Mutating a nanobody against a Rhododendron GDSL esterase/lipase

The starting design is a 120-residue nanobody with no well-defined position on its target, the GDSL esterase/lipase At5g45960-like from Rhododendron vialii. The target sequence may represent just one domain of that protein. All structures here are models, and computation alone decides whether a mutation counts as helping, harming or preserving binding.

Target sequence: MVRTPKEGLWVQGARKFAVNGLPPLGCIPIGITKLPPNPENTKPVKNSKCKCLEYVNDISQEFNSLLQEKLQDLESILSETKIAYIDFEESLLDAIQNPNSYGFNEVNKGCCGTGLTEIGINRTGTTPICVDASKYVFWDAAHPTEKTNEIIFTSNLPAIDDLIGN

Starting nanobody: QVQLQESGGGLVQAGGSLRLSCAASGSISSLSIMGWYRQAPGKQRELVAAIALHEVTIYANSVKGRFTISRDNAANTVYLQMNSLKPEDTAVYYCNVYDFGFFFPVSEYWGQGTQVTVSS

Folding the sequences together gives this model.
Amino acid sequence: MVRTPKEGLWVQGARKFAVNGLPPLGCIPIGITKLPPNPENTKPVKNSKCKCLEYVNDISQEFNSLLQEKLQDLESILSETKIAYIDFEESLLDAIQNPNSYGFNEVNKGCCGTGLTEIGINRTGTTPICVDASKYVFWDAAHPTEKTNEIIFTSNLPAIDDLIGN
Amino acid sequence: QVQLQESGGGLVQAGGSLRLSCAASGSISSLSIMGWYRQAPGKQRELVAAIALHEVTIYANSVKGRFTISRDNAANTVYLQMNSLKPEDTAVYYCNVYDFGFFFPVSEYWGQGTQVTVSS
């Protein structure tokens, strides 16, 4: 099907949505800080403070698989709706595993406070903030920085293009 | 809301260079991605390069090392420097903005396209 380009403004009648998947929850600083490193053992495991808790990542992976299936079902039912799935799991893992490729030098804690437990809106009265948030994957213990969000959305452009391609 | 004005296309011999520019008028949010797409005759439109506010970039493999995307955030203008051009780069090049403001719905804007022709 041939599609005509629009001159700087596009509204087609189909509603277009981007739905974020869960990040790899085992890599989120508060998850690593608060959850046991081994689900079978409540005792701390020495040197088990790896960056990510894989058993927790398995949970978010299963959720994301089910989410994608349900989004496909929903799109097939809603004939005027297109839904792009934004893969936070793969994109965030790449940023954590290859930080120099993105100019990051802190992937294990957030910019705000200690970066290990702080969650929520930015209260800057007495809470320390890092010097340059663009060097951090995480803003706080759970939320990505603005730069990290840009990385995630740019890496998902093929899914977004599929959304607008029809 | 947003209008895109493209310029810089034309005819060039293989090995040459061109610089495309695209100025966006209107309001663009801080979570926006500006980019260049191209469509050759008989082919689907494909991403060439895109850039976000903090200069996070993505390039098609076929243009890496030859093309450079840049962005002037104060002017809401995106540029594509195309070096070492090949005949297979011949296409209509479209400027694009995706604006992800609050996550529903996604706003998209496209320019009219500018022809780039690379002769052998």

Residues are numbered sequentially along each chain, not by an antibody scheme. Each round mutates the best design so far, called the parent.

The first round makes A52V in the nanobody's CDR2, where the alanine has no reliable contacts because the parent has no settled pose. The mutant is predicted to bind worse. It also lacks a dependable pose, so the cost of the larger side chain cannot be traced to a contact.

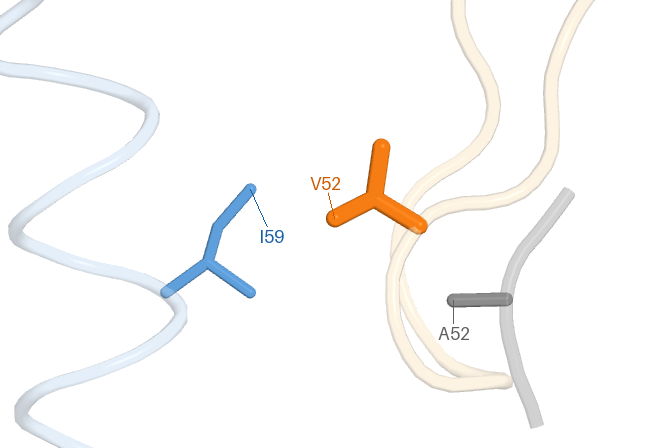
A52V near target Ile59, with the parent laid onto the new pose, the old side chain in gray, the new one in orange and target residues in blue. These views use one predicted model apiece and draw its polar contacts as dashes; the discussion ignores those that don't recur across predictions.

Round two tries F100L in CDR3, replacing an aromatic ring whose partners are likewise unknown. This variant underperforms in silico. Its placement remains uncertain, and the model offers no structural explanation.

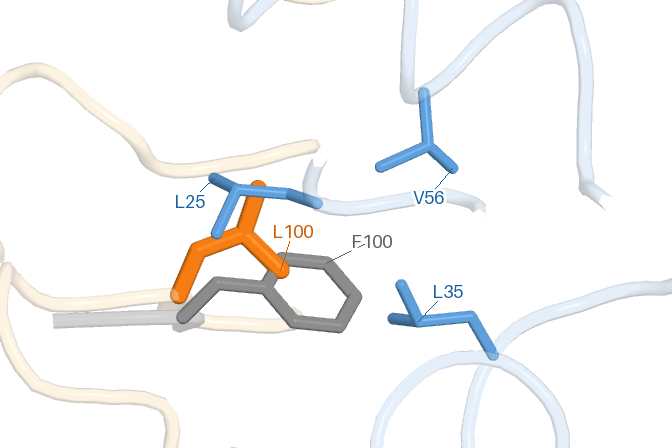
F100L with target Leu25, Leu35 and Val56, the parent laid onto the new pose.

In CDR1, I33L moves the branch point of another side chain with no assignable contacts. The result is a poorer predicted binder, again without a trustworthy pose to interpret. The starting design remains the parent.

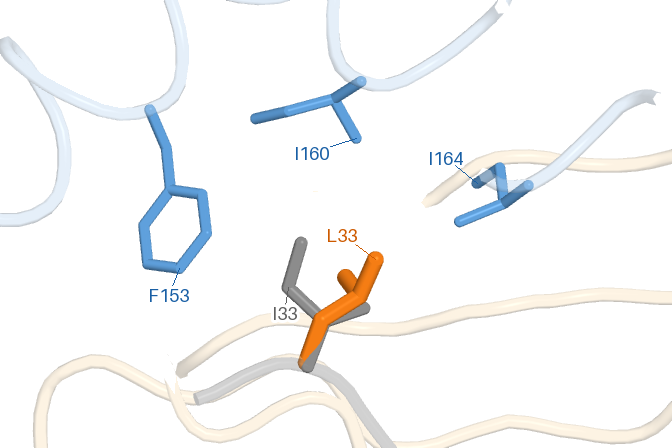
I33L with target Phe153, Ile160 and Ile164, the parent laid onto the new pose.

Round four introduces I58K in CDR2, exchanging a hydrophobic residue, still without known partners, for a long, positively charged one. The mutant outperforms the parent in silico and replaces it. A defined pose now emerges, with Lys58 resting against Thr154 in a helical stretch near the target's C-terminus. Lysine may suit this spot because its methylene groups can pack while its charged tip stays in water.

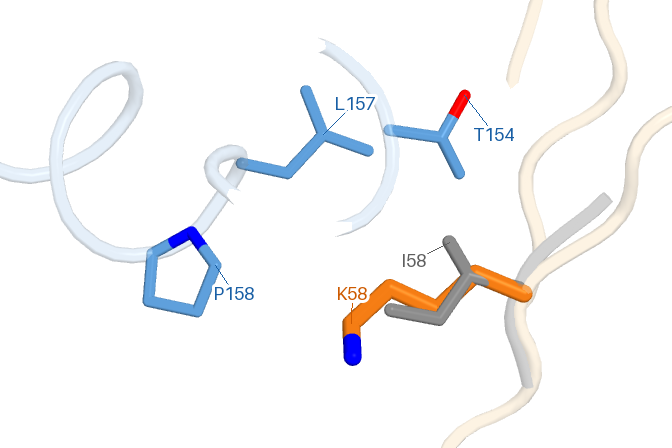
I58K with target Thr154, Leu157 and Pro158.

The nanobody's Glu108, in CDR3, lies against target Ile164, and E108D shortens it by one methylene while keeping its charge. The variant is predicted to bind better and becomes the parent. Asp108 touches the same isoleucine, so the contacts do not explain the gain, although a shorter side chain may be easier to hold in place.

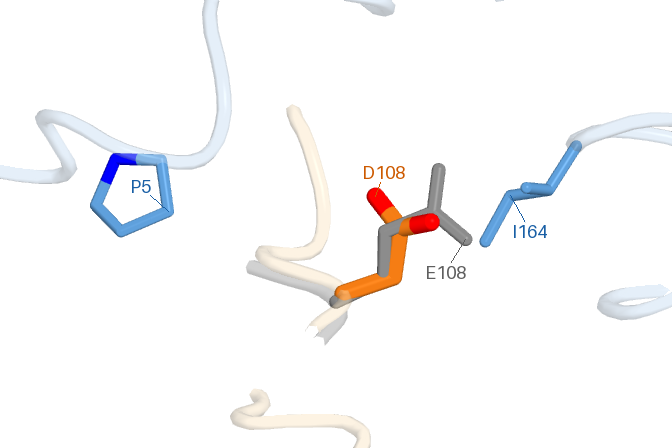
E108D with target Pro5 and Ile164.

Round six makes I28L at a CDR1 position that has no lasting contact with the target. Predicted binding is essentially unchanged, and the parent stays. The leucine finds no partner either. Elsewhere, nanobody Val106 comes to touch target Ile164, without evident benefit.

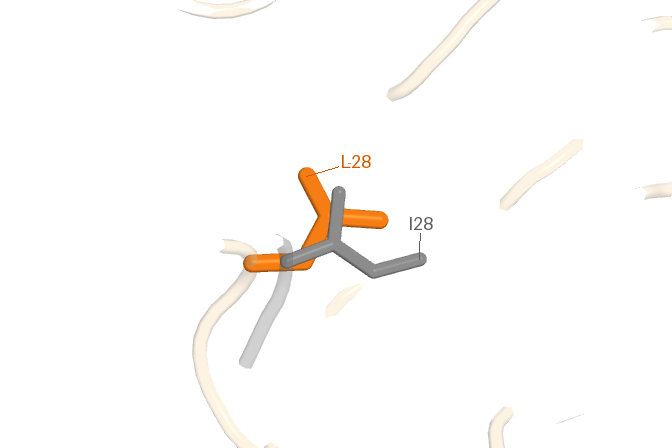
I28L, with no target residue close enough to be drawn.

The next round combines H54T in CDR2 with Y98V in CDR3. His54 lies against target Glu146, Lys147 and Glu150, and hydrogen-bonds to Glu150 through both backbone and side chain. Tyr98 covers target Leu157, Ile160 and Ile164 and hydrogen-bonds to Asp161. The double mutant is predicted to bind far worse and no longer has a reliable pose. Both replacements are short and branched, and probably cannot reach as the originals do, but their separate effects are unknown.

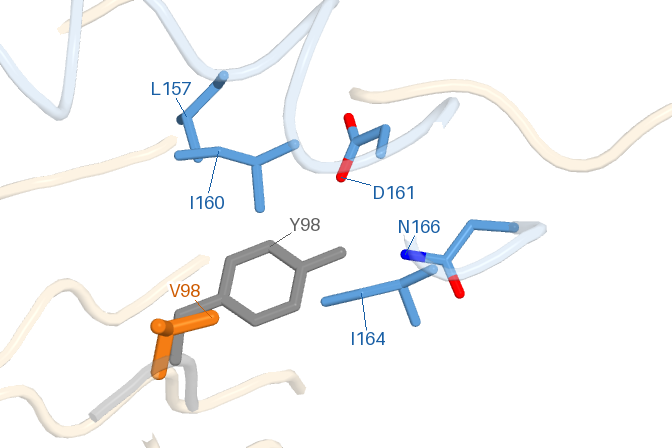
Y98V laid onto the parent's pose, with target Leu157, Ile160, Asp161 and Ile164.

Round eight returns to nanobody Phe100, now seen against target Phe153 and Ile160, with the mutation F100M. The variant is a poorer predicted binder. Methionine keeps Phe153 but loses Ile160, and nanobody Lys58 also slips off Thr154. A broad, rigid ring seems to span this hydrophobic patch better than a flexible chain, which would also fit the earlier result with leucine.

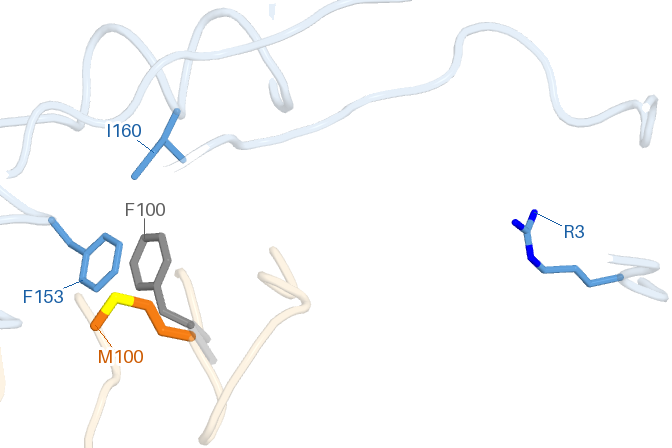
F100M with target Arg3, Phe153 and Ile160.

T57G removes the side chain of a CDR2 threonine that only grazes target Thr154. The mutant underperforms by a wide margin in silico, and its pose becomes uncertain. So faint a contact is unlikely to account for this. More plausibly, the β-branched threonine steadies the backbone between nanobody Val56 and Lys58, whereas glycine loosens it.

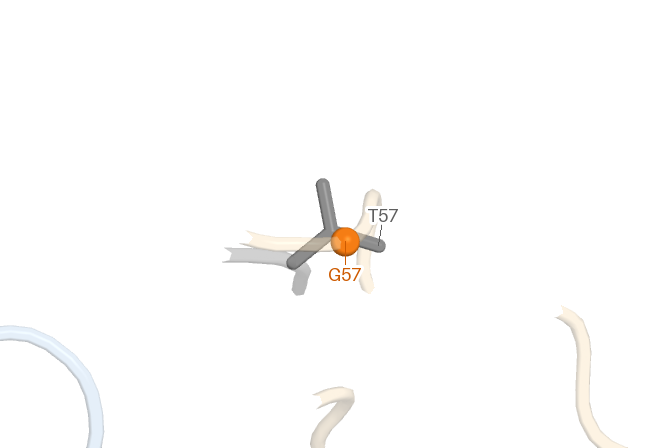
T57G laid onto the parent's pose, with no target residue close enough to be drawn.

Round ten makes F102G in CDR3, where the phenylalanine has no persistent partner on the target. This variant is a better predicted binder and is carried forward. Gly102 makes no steady contact itself, but the pose shifts and nanobody Val106 meets target Ile164. That contact also appeared with I28L, to no advantage, so it is probably not the whole explanation. Losing an unused ring and gaining backbone freedom may let the loop settle more comfortably.

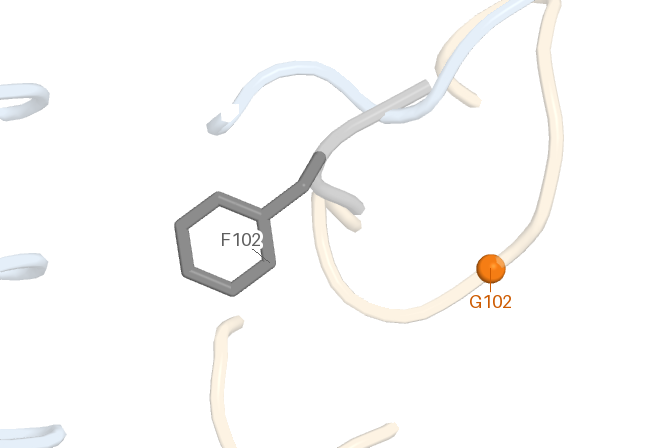
F102G, with the parent laid onto the new pose and no target residue close enough to be drawn.

Nanobody Thr57, still just brushing target Thr154, is next enlarged by T57Y. The mutant is predicted to bind much worse. The nanobody takes a different pose, in which the tyrosine has no steady contact. Since both removing and enlarging this side chain are costly, threonine probably matters for the local shape of CDR2.

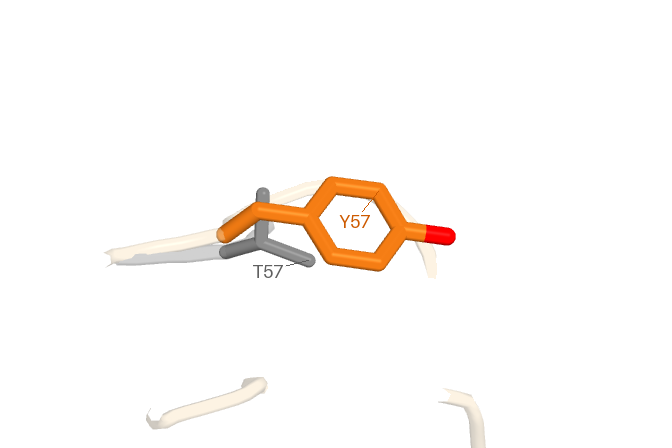
T57Y, with the parent laid onto the new pose and no target residue close enough to be drawn.

In round twelve, F104W enlarges a CDR3 ring that rests on target Trp10. The variant performs about as well as the parent in silico and is not adopted. The tryptophan lies against target Ala18 and Ile86 instead, apparently trading one hydrophobic contact for another of similar worth.

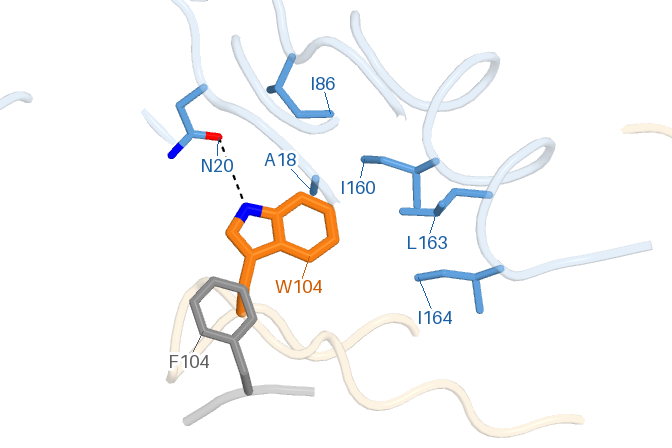
F104W with target Ala18, Asn20 and Ile86, the parent laid onto the new pose.

Round thirteen pairs Y98F with D108Y. The first removes the hydroxyl from the tyrosine that hydrogen-bonds to target Asp161 and covers Leu157, Ile160 and Ile164. The second puts a large ring in place of the aspartate beside Ile164. Together they give a far poorer predicted binder. The nanobody moves to another surface, with Phe98 on target Gly31 and Leu35, and Tyr108 on Ile30 and Lys34. Either the lost hydrogen bond or the added bulk could unsettle the earlier pose.

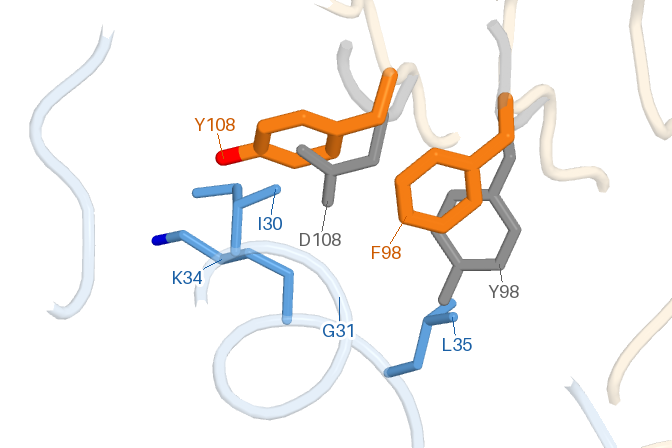
Y98F and D108Y with target Ile30, Gly31, Lys34 and Leu35, the parent laid onto the new pose.

H54E and F100L are then tested together. In the parent, His54 lies against target Lys147 and Glu150 and hydrogen-bonds to the latter, while Phe100 bridges Phe153 and Ile160. The pair underperforms severely in silico. Glu54 keeps the packing and the backbone hydrogen bond, but loses the side-chain bond and brings a negative charge close to target Glu146. Leu100, like methionine before it, reaches only Phe153. Charge repulsion and thinner packing may both contribute, in unknown shares.

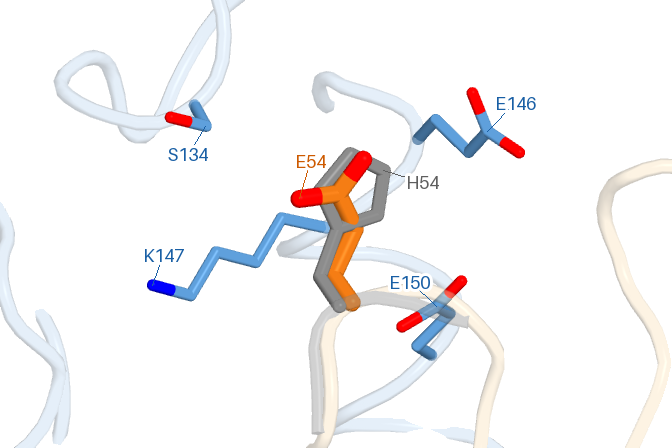
H54E with target Glu146, Lys147 and Glu150.

Round fifteen makes V56Y in CDR2, where the valine nestles among target Lys147, Glu150, Ile151 and Thr154. The mutant is predicted to bind worse. In a different pose, Tyr56 touches target Phe153, Leu157 and Ile164 and hydrogen-bonds to Asp161, taking over much of the site that Tyr98 occupies in the parent. The ring is probably too large for the valine's niche, and its attractive new contacts do not make up for the rearrangement.

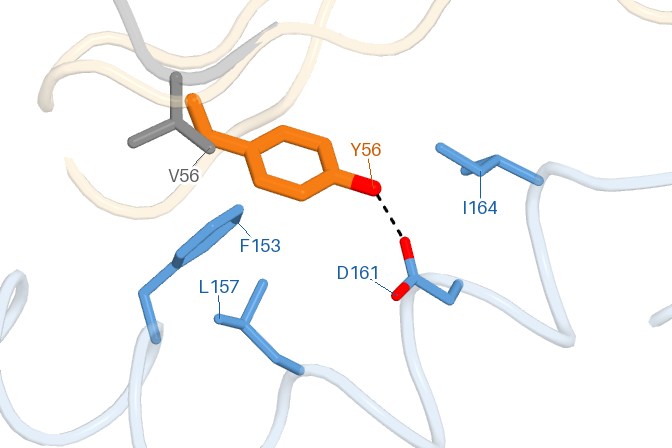
V56Y with target Phe153, Leu157, Asp161 and Ile164, the parent laid onto the new pose.

L53N puts a polar side chain on a CDR2 residue that hydrogen-bonds to target Glu150 through its backbone. Predicted binding holds about level, so the parent is retained. Asn53 preserves the bond, while nanobody Leu31 exchanges target Phe153 for Lys6. A contact made by the main chain can evidently tolerate quite different side chains.

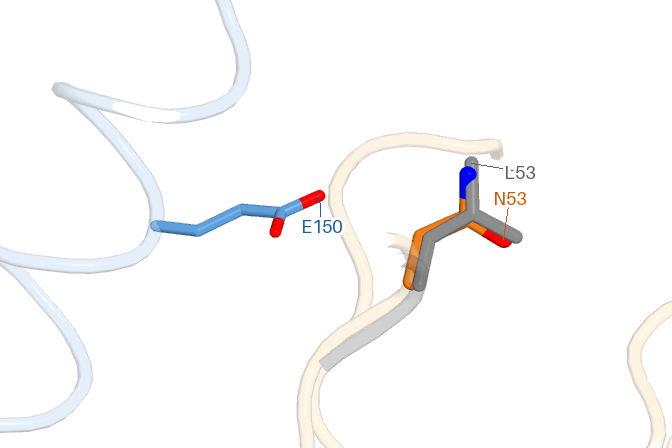
L53N with target Glu150.

Round seventeen introduces two positive charges, L53R and Y98K. Leu53 supplies the backbone bond to target Glu150, and Tyr98 hydrogen-bonds to Asp161 while covering Leu157, Ile160 and Ile164. The double mutant outperforms the parent in silico, and both mutations are kept. Arg53 retains the backbone bond. Lys98 gives up Ile164, but still lies along Leu157 and Ile160 and forms a salt bridge with Asp161. That ion pair is a plausible source of the gain, though arginine may also help near the acidic Glu150, and neither mutation is tested alone.

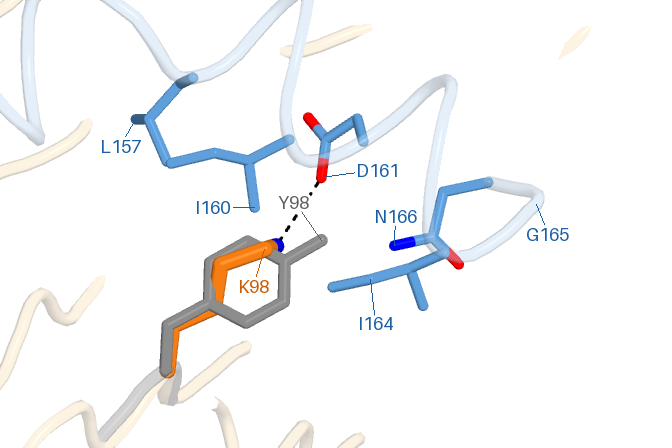
Y98K with target Leu157, Ile160, Asp161 and Ile164.

Round eighteen combines A52V with V56A, enlarging the alanine that touches target Glu150 and shrinking the valine set among Lys147, Glu150, Ile151 and Thr154. The variant is a much poorer predicted binder. Val52 still touches Glu150, but Ala56 only skims Ile151. Nanobody Arg53 also loses its backbone bond to Glu150, and Lys58 its contact with Pro158. The emptied niche may loosen CDR2 as a whole, but A52V was unfavorable in the starting design and could share the blame.

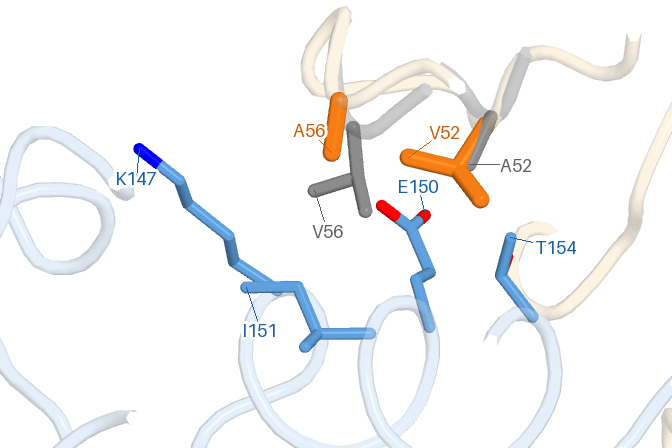
V56A and A52V with target Lys147, Glu150, Ile151 and Thr154.

The best design is therefore the one from round seventeen, carrying L53R, I58K, Y98K, F102G and E108D. It is predicted to bind far better than the starting nanobody, and its interface is modelled with confidence.

Final nanobody: QVQLQESGGGLVQAGGSLRLSCAASGSISSLSIMGWYRQAPGKQRELVAAIARHEVTKYANSVKGRFTISRDNAANTVYLQMNSLKPEDTAVYYCNVKDFGGFFPVSDYWGQGTQVTVSS

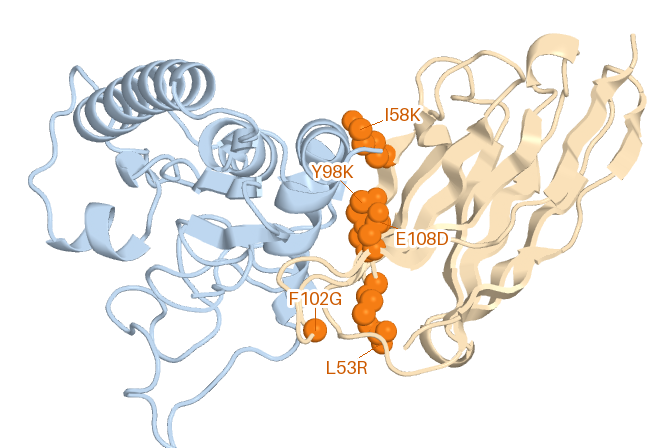
The final complex, with the target in pale blue, the nanobody in pale orange and the side chains that differ from the start as orange spheres.

The predictions favor a binder that follows the target's helical surface from Glu146 to Ile164, matching acidic residues toward each end and covering the hydrophobic ones between. Around Glu146 and Glu150, the nanobody supplies hydrogen bonds from Ser30, the His54 side chain and the backbone of residues 53 and 54, with a small alanine at 52. A compact valine at 56 fits beside target Ile151, and Lys58 lies over Thr154 and Pro158.

The hydrophobic patch of target Phe153, Leu157 and Ile160 is covered by nanobody Leu31, Ile33 and Phe100, with the aromatic ring preferred at 100. Position 98 appears to need a long side chain with a polar or positive tip that reaches target Asp161, which also accepts a hydrogen bond from framework Tyr37. Beyond this, nanobody Pro105 and Val106 meet target Trp10, and a short acidic residue at 108 touches Ile164 and hydrogen-bonds to Asn166.

The models also favor glycine at nanobody position 102 and threonine at 57, although neither makes much contact, while positions 28, 53 and 104 tolerate the substitutions tried. They argue against replacing Thr57 with glycine or tyrosine, putting a ring at 56 or giving up the ring at 100. More tentatively, because the evidence comes from paired mutations, they discourage a negative charge at 54, a smaller residue at 56, a purely hydrophobic one at 98 and bulk at 108.